A glutamate sits on a helix, with a tyrosine about one turn before it and a leucine one turn after. It belongs to our target, an Lrp/AsnC family transcriptional regulator from Salipiger sp., and the binder we set against it is a nanobody.

Target sequence: MTTCVFVQIRCKPGTTYRVAEEIALKEIHSELYSTSGEWDLLVKLYVPDGADIGHYINEQLLDVTGMERSLTTLTFKAF

Starting nanobody: QVQLQESGGGLVQAGGSLRLSCAASGITFDDYLLAWYRQTPGKQRERIAIISPLGLTKYVDSVKGRFTISRDDAKNTMYLQMNSLIPEDTAVYYCNLGPLFGNLSPKFWGRGTQVTVSS

Predicted starting complex, target first:
């Protein structure tokens, strides 16, 4: 069973669309949004069965330029 | 109505080149991701090249250095330049438009064009 994860991303000024495009080209996500407030992007993705969640997310985002910080939120149950 | 039409396919000898085109009507490229897929009988459709509105590109390893994707948004057309073709490149090639934001299901597909590479 794959694990649903949300990643919120804060981008360097002026880089949000480039960061969004770099993520989209990886084809790792099911949904991608620009957001207001403290975070600039919201990514919904599913971590493959058997993968270490922290390592998987880190590896996918390692080469994305323009990110300042990210916050990963695991989900336990969909209602 | 949105339509995507591929052209430029055909029969070519190994080592040769082809340039595929995909012309869109009923939609503009704008913030869409543009991609080329290919499919051989009995296998799933494979994305081989993608290009973003900003011009970022990604290729599968099997075509890197040989294929070049490009977009001409003013002409509402995208291209795939295929050089140094090998028999393993034989497939039906499809163009695809997908959204950058929101749900990322592929949105529009072309009808496909056959490329056949003879040895």
């Amino acid at each position: 069973m794959t694990t649903c994860v949300f990643v919120q991303i804060r981008c360097k000024p002026g880089t949000t669309y480039r960061v969004a495009e770099e993520i989209a080209l990886k084809e790792i996500h099911s949904e991608l949004y620009s957001t207001s407030g403290e975070w600039d992007l919201l990514v919904k993705l599913y971590v493959p069965d058997g993968a270490d969640i922290g390592h998987y997310i880190n590896e996918q985002l390692l080469d994305v330029t323009g990110m300042e910080r990210s916050l990963t939120t695991l989900t336990f149950k969909a209602f | 109505q949105v339509q995507l039409q591929e052209s430029g396919g055909g029969l070519v000898q190994a080592g040769g080149s082809l340039r595929l085109s995909c012309a869109a009507s009923g939609i503009t490229f704008d913030d869409y991701l543009l991609a080329w897929y290919r499919q051989t009988p009995g296998k799933q459709r494979e994305r081989i090249a993608i290009i973003s509105p900003l011009g970022l590109t990604k290729y599968v390893d099997s075509v890197k250095g040989r294929f070049t994707i490009s977009r001409d948004d003013a002409k509402n057309t995208m291209y795939l330049q295929m050089n140094s073709l090998i028999p393993e490149d034989t497939a039906v090639y499809y163009c695809n438009l997908g959204p950058l934001f929101g749900n990322l299901s592929p949105k529009f597909w072309g009808r496909g064009t056959q490329v056949t590479v003879s040895s």

Every structure here is computed rather than measured, and each change in binding reflects how a structure prediction model rates that variant's interface. Residues are numbered sequentially along each chain, with no antibody numbering scheme.

The glutamate is target E21. Its helix also carries Y17, A20 and L25, and leads through a loop holding E27 and H29 into a strand running from S30 to S34. In the starting model, the nanobody's CDR2 lies against the helix, CDR3 reaches across to the strand, and framework residue R47 forms a salt bridge with target E27. A script picks the replacements, and each candidate is built on the current lead and compared with it.

We begin by modifying the binder through K58W, and its predicted affinity holds about steady. This CDR2 lysine rests against target L25, and the tryptophan does the same. The hydrocarbon stem of a lysine and an indole ring can both cover a leucine, which may be why the exchange matters so little. The starting design remains the current lead.

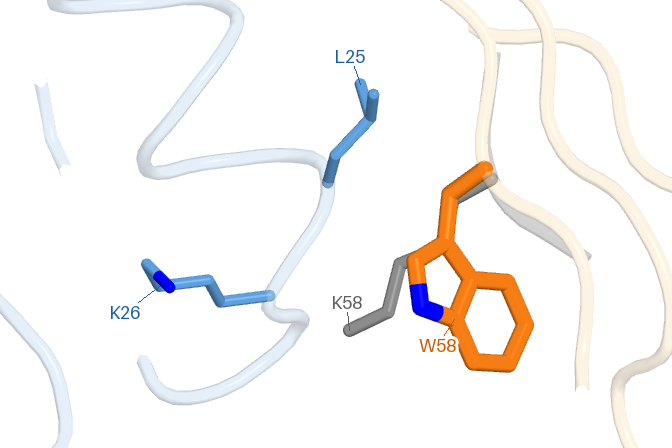
K58W beside target L25 and K26, with the old side chain in gray, the new one in orange and target residues in blue. The close-ups each come from a single predicted structure, whose polar contacts are dashed; the description keeps to bonds found in a majority of the models.

For S52R/K58R, the affinity forecast points sharply down. In the current lead, the small CDR2 residue S52 hydrogen-bonds to target E21, while K58 touches L25. The candidate cannot be placed on the target with any confidence, so there are no new contacts to read. Arginine might seem a natural partner for glutamate, but it probably needs far more room than the serine occupies. It is the likelier culprit, though the pair is not separated.

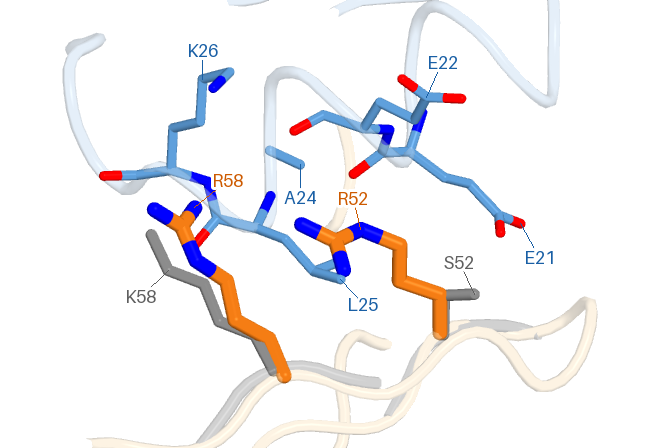
S52R/K58R laid onto the earlier design's pose, near target E21, E22, A24, L25 and K26.

Introducing I50Y/N103I is expected to lower binding a great deal. Binder I50, in CDR2, sits against target L25, whereas N103, in CDR3, only grazes target S30, E31 and Y33. Again the model finds no dependable way to dock the candidate. A tyrosine could crowd the spot where isoleucine meets leucine, but this result alone cannot assign the loss to either replacement.

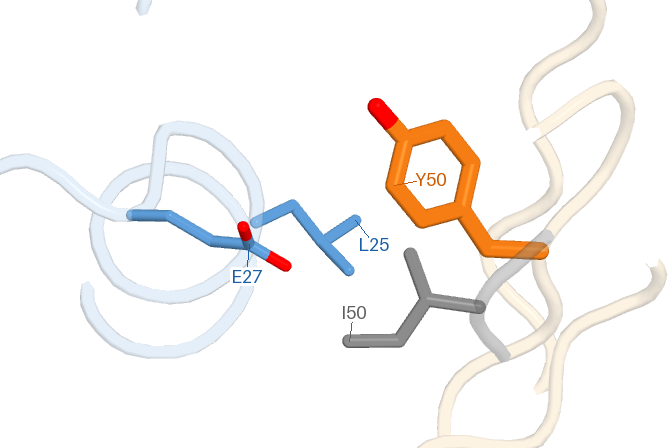
The I50Y replacement, with target L25 and E27.

Evaluating G102K/N103H suggests poorer binding. Binder G102 makes a backbone-to-backbone hydrogen bond with target L32, and the lysine that replaces it holds no lasting contact. The histidine does find partners, bonding to target H29 and touching S30, and binder L56 picks up target L25. But binder L104 loses both its backbone bond to S30 and its contact with H29, and binder F101 comes away from target Y33. It looks as though CDR3 peels off the strand, at a cost the new contacts do not repay.

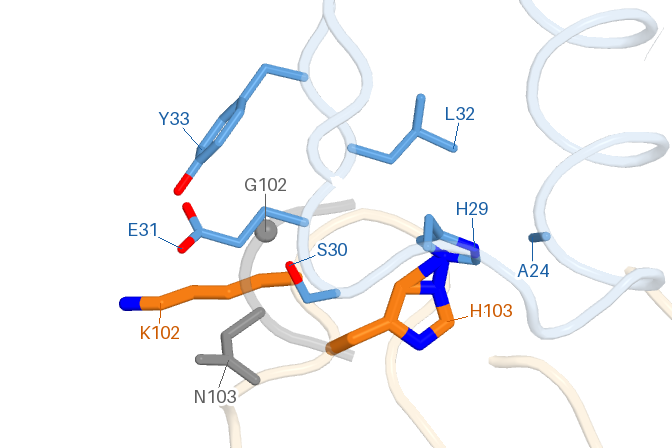
G102K/N103H with target A24 and the stretch from H29 to Y33.

With L33E as the modification, predicted affinity falls. This CDR1 leucine just brushes target A24 and L25, and the glutamate makes no stable contact at all. The rest of the binder shifts: F101 trades target Y17 and Y33 for E21 and A24, R47 lies less closely against E27, and K58 gains a hydrogen bond to the L25 backbone. A charge may be unwelcome beside this nonpolar patch, especially on a helix that is already acidic.

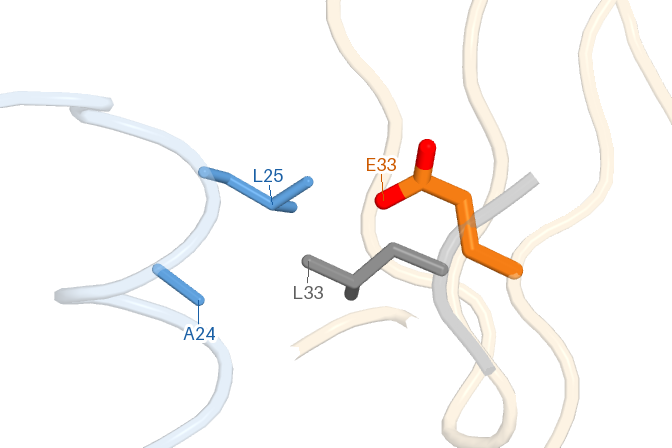
L33E near target A24 and L25.

The computed affinity of I50L/F101I is far below the current lead's. Binder F101, in CDR3, spans target Y17 and A20 on the helix and L32 and Y33 on the strand, while I50 meets L25. Both replacements stay hydrophobic, yet no reliable complex emerges. A short, branched isoleucine plausibly cannot fill the space of a phenyl ring, although I50L may share the blame.

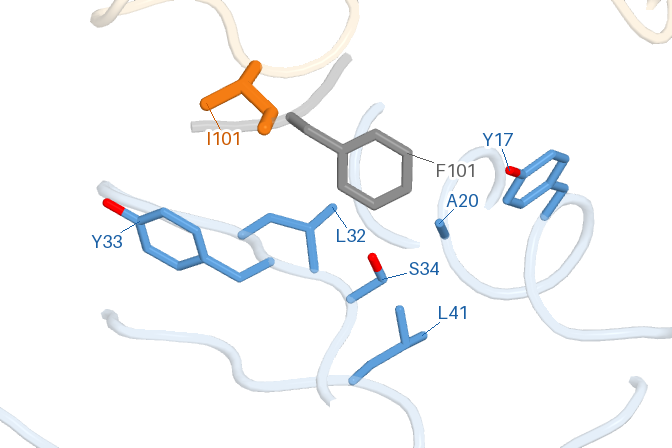
F101I among target Y17, A20, L32, Y33, S34 and L41.

Putting in L100S is predicted to weaken binding severely. The CDR3 leucine lies against target E21, and with serine there the model no longer settles on a bound position. Since this is a lone replacement, the loss belongs to it. The leucine may cover the nonpolar stem of the glutamate, or brace the loop that presents F101, and a small polar serine would do either job poorly.

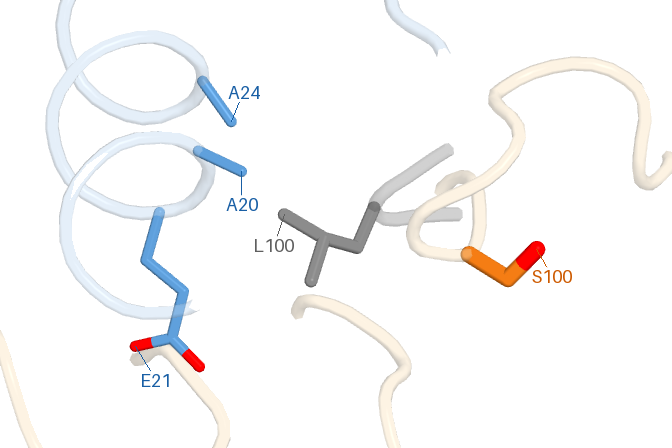
L100S facing target A20, E21 and A24.

Assessing L56D/F101L points to much poorer binding. In the current lead, CDR2 residue L56 lies along target R18, E21 and E22, and F101 bridges helix and strand. The candidate's placement is too uncertain to yield contacts. Aspartate would bring a negative charge close to the target's glutamates, and leucine would remove the aromatic ring, so either could be responsible. The starting design is still the current lead.

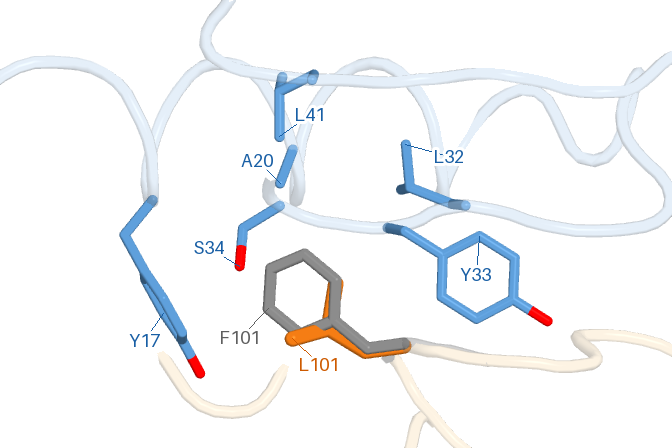
F101L with target Y17, A20, L32, Y33, S34 and L41 around it.

Next the binder is modified through L54Q/N103I, and its predicted affinity rises. Binder L54, in CDR2, touches target Y17, R18 and E21 and bonds to E21 through its backbone. Glutamine gives up Y17 and R18, keeps the backbone bond and adds a hydrogen bond from its side chain to E21, a natural pairing of amide and carboxylate. In CDR3, I103 settles against target E31, which the asparagine only skimmed, and F101 now also reaches target S34.

Neither replacement can take the credit alone, but both are carried forward in the new current lead. N103I is evidently tolerable here, which makes I50Y the stronger suspect in their earlier pairing.

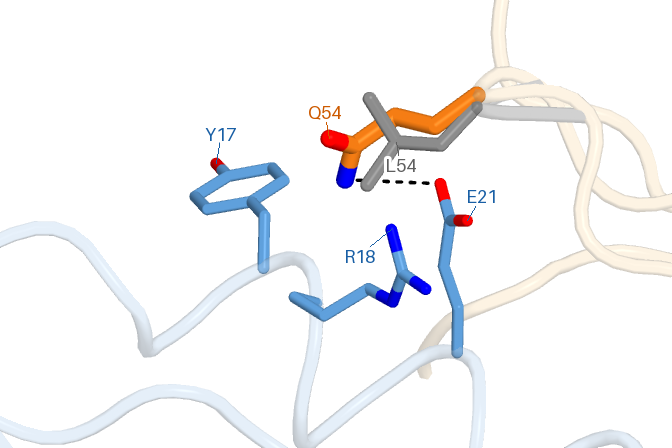
L54Q beside target Y17, R18 and E21.

For G102M, the predicted affinity drops steeply. The glycine's backbone bond to target L32 has no counterpart to inspect, because the candidate lacks a trustworthy docked structure. Lysine and methionine have now both appeared here in losing candidates. A reasonable inference is that this close approach to the strand needs glycine's small size, or a backbone shape that other residues adopt with difficulty.

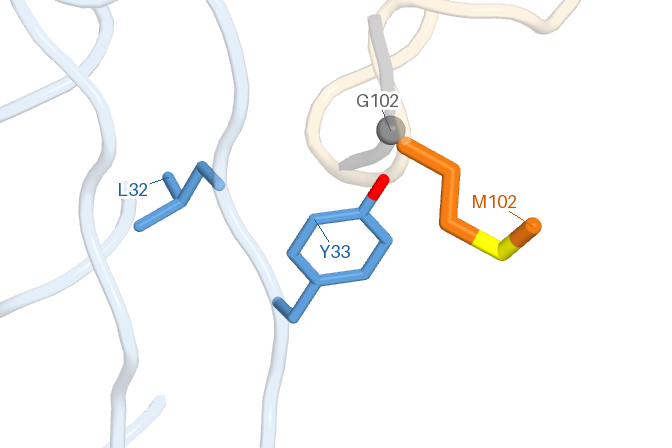
G102M next to target L32 and Y33.

Introducing F101M is expected to cut binding drastically. The phenylalanine it removes touches target Y17, A20, L32, Y33 and S34, and the methionine version cannot be positioned convincingly. This time position 101 changes by itself. Together with the isoleucine and leucine candidates, it suggests that being hydrophobic is not enough, and that the gap between helix and strand suits a broad, rigid ring.

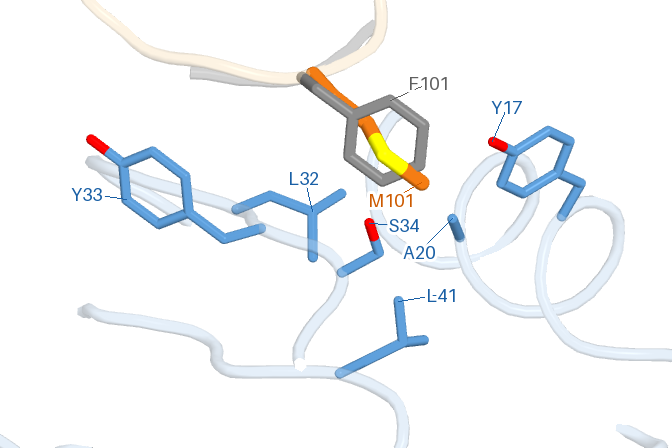
F101M amid target Y17, A20, L32, Y33, S34 and L41.

Modelling L104R suggests better binding. The CDR3 leucine touches target H29 and S30 and shares a backbone hydrogen bond with S30. Arginine preserves that bond and the H29 contact, extends to E27, and hydrogen-bonds to the target backbone at E27 and H29. Exposed carbonyls in a loop are good partners for a long side chain tipped with hydrogen-bond donors, which probably accounts for the gain. R104 joins the current lead.

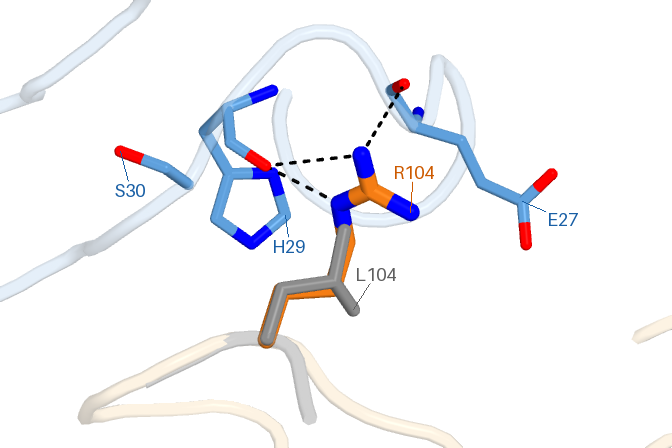
L104R alongside target E27, H29 and S30.

When the modification is L33V, predicted affinity stays about level. The binder's leucine has only glancing contact with target A24 and L25, and valine retains a faint touch on L25. Elsewhere, binder P53 gains target Y17, while R47 loses its hydrogen bond to the L25 backbone. Set beside L33E, this suggests the position tolerates a smaller nonpolar residue better than an acidic one. The current lead is unchanged.

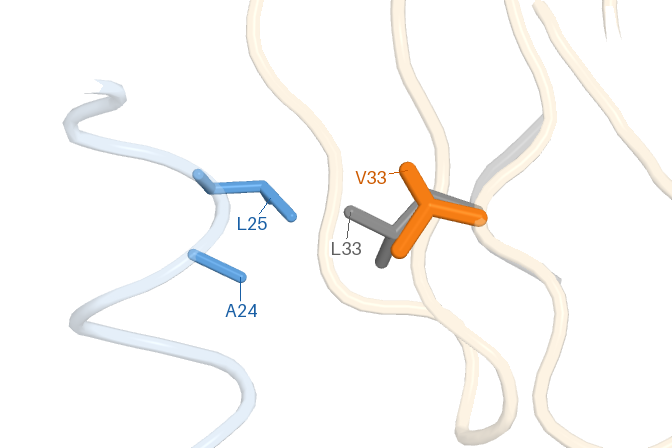
L33V near target A24 and L25.

The affinity forecast for F101Y is down. Tyrosine meets the same target residues as phenylalanine, namely Y17, A20, L32, Y33 and S34, but binder Q54 loses its side-chain hydrogen bond to E21. Keeping the ring preserves a recognizable complex, as the nonaromatic versions did not. The added hydroxyl may fit awkwardly and nudge the binder, though the contacts do not show how that would reach CDR2.

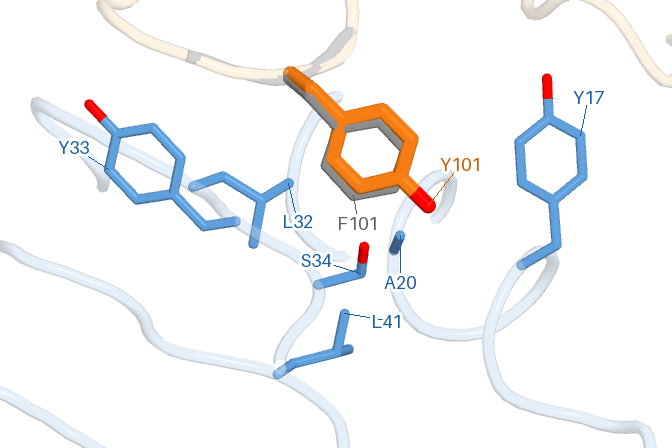
F101Y among target Y17, A20, L32, Y33, S34 and L41.

Introducing L33V/P106D is predicted to raise binding. Binder V33 skims target A24 and L25 much as leucine did, and CDR3 position 106 has no regular contact as either proline or aspartate. The changes appear in other binder residues: P53 meets target Y17, and K107 forms a salt bridge with target E27. Because L33V alone was about neutral, the gain seems to need P106D, alone or in combination. Removing the proline may let the loop turn K107 toward the target. Both replacements enter the current lead.

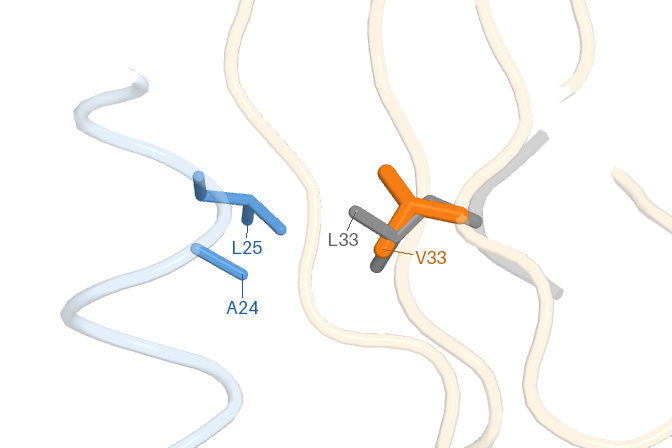
The L33V replacement, with target A24 and L25.

Evaluating S52R/R104D suggests far poorer binding. The candidate removes the serine that bonds to target E21 and the arginine that lies along E27, H29 and S30, and the model cannot dock it with confidence. S52R has now featured in both of its pairings with a large predicted loss, consistent with crowding. Aspartate at 104 is also suspect, since it cannot donate the arginine's hydrogen bond to the H29 backbone and would put a negative charge near E27.

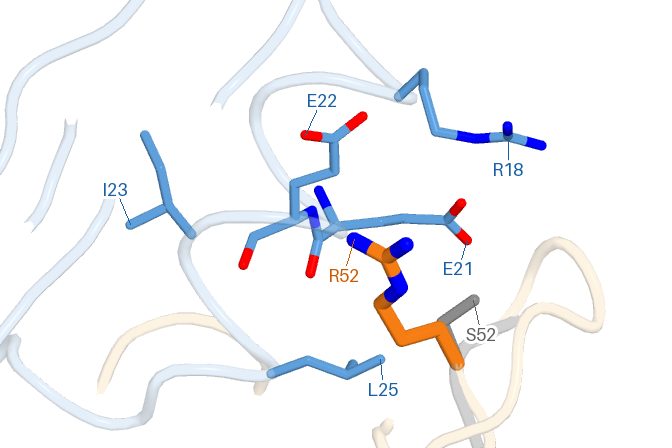
S52R laid onto the earlier design's pose, near target R18, E21, E22, I23 and L25.

Modified through Y32L/R104P, the binder's predicted affinity falls a long way. Binder Y32, in CDR1, has no consistent contact with the target, while R104 bonds to the backbone of target H29 and S30. No credible bound arrangement remains. Proline lacks both the arginine's donors and a backbone NH, and it could distort the loop where it pairs with the strand. Y32L might also disturb the nanobody's own structure, so the cause stays open.

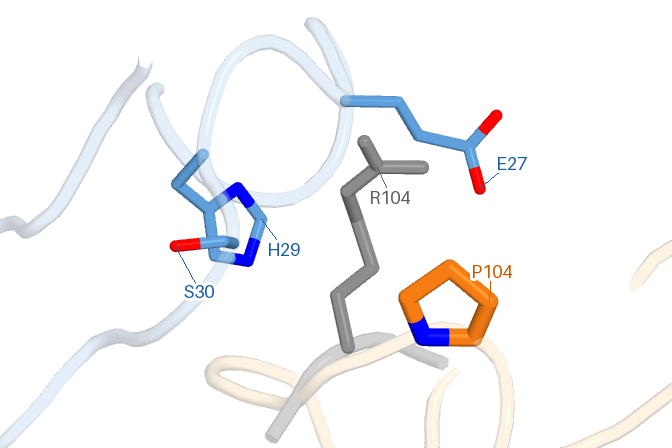
R104P laid onto the earlier design's pose, beside target E27, H29 and S30.

The best design overall carries L33V/L54Q/N103I/L104R/P106D. It is predicted to bind far better than the start, and its modelled interface is a confident one, with binder D31 now also hydrogen-bonding to target Y17.

Final nanobody: QVQLQESGGGLVQAGGSLRLSCAASGITFDDYVLAWYRQTPGKQRERIAIISPQGLTKYVDSVKGRFTISRDDAKNTMYLQMNSLIPEDTAVYYCNLGPLFGIRSDKFWGRGTQVTVSS

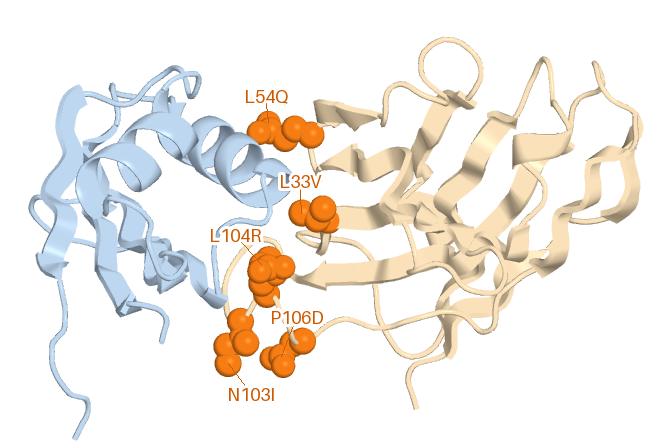
The whole final complex, with the target in pale blue, the binder in pale orange and the side chains that differ from the start as orange spheres.

On the target's helix, the predictions favor surrounding E21 with a small hydrogen-bonding serine at binder position 52 and a leucine at 100, with glutamine at 54 supplying a further bond in the best design. Target L25 is covered by binder I50, L56 and K58, and position 58 also accepts tryptophan. Between helix and strand they favor phenylalanine at 101 over every alternative tried, even tyrosine. Along the strand they favor glycine at 102 and intact backbone bonds to target L32 and S30, with isoleucine at 103 resting on E31. Around target E27, they favor positive, hydrogen-donating side chains, here binder R47, R104 and K107.

The models argue against a long side chain at binder position 102, a nonaromatic one at 101, serine at 100 and glutamate at 33. With less certainty, since these came only in pairs, they also discourage bulk at 50 or 52, aspartate at 56, and aspartate or proline at 104.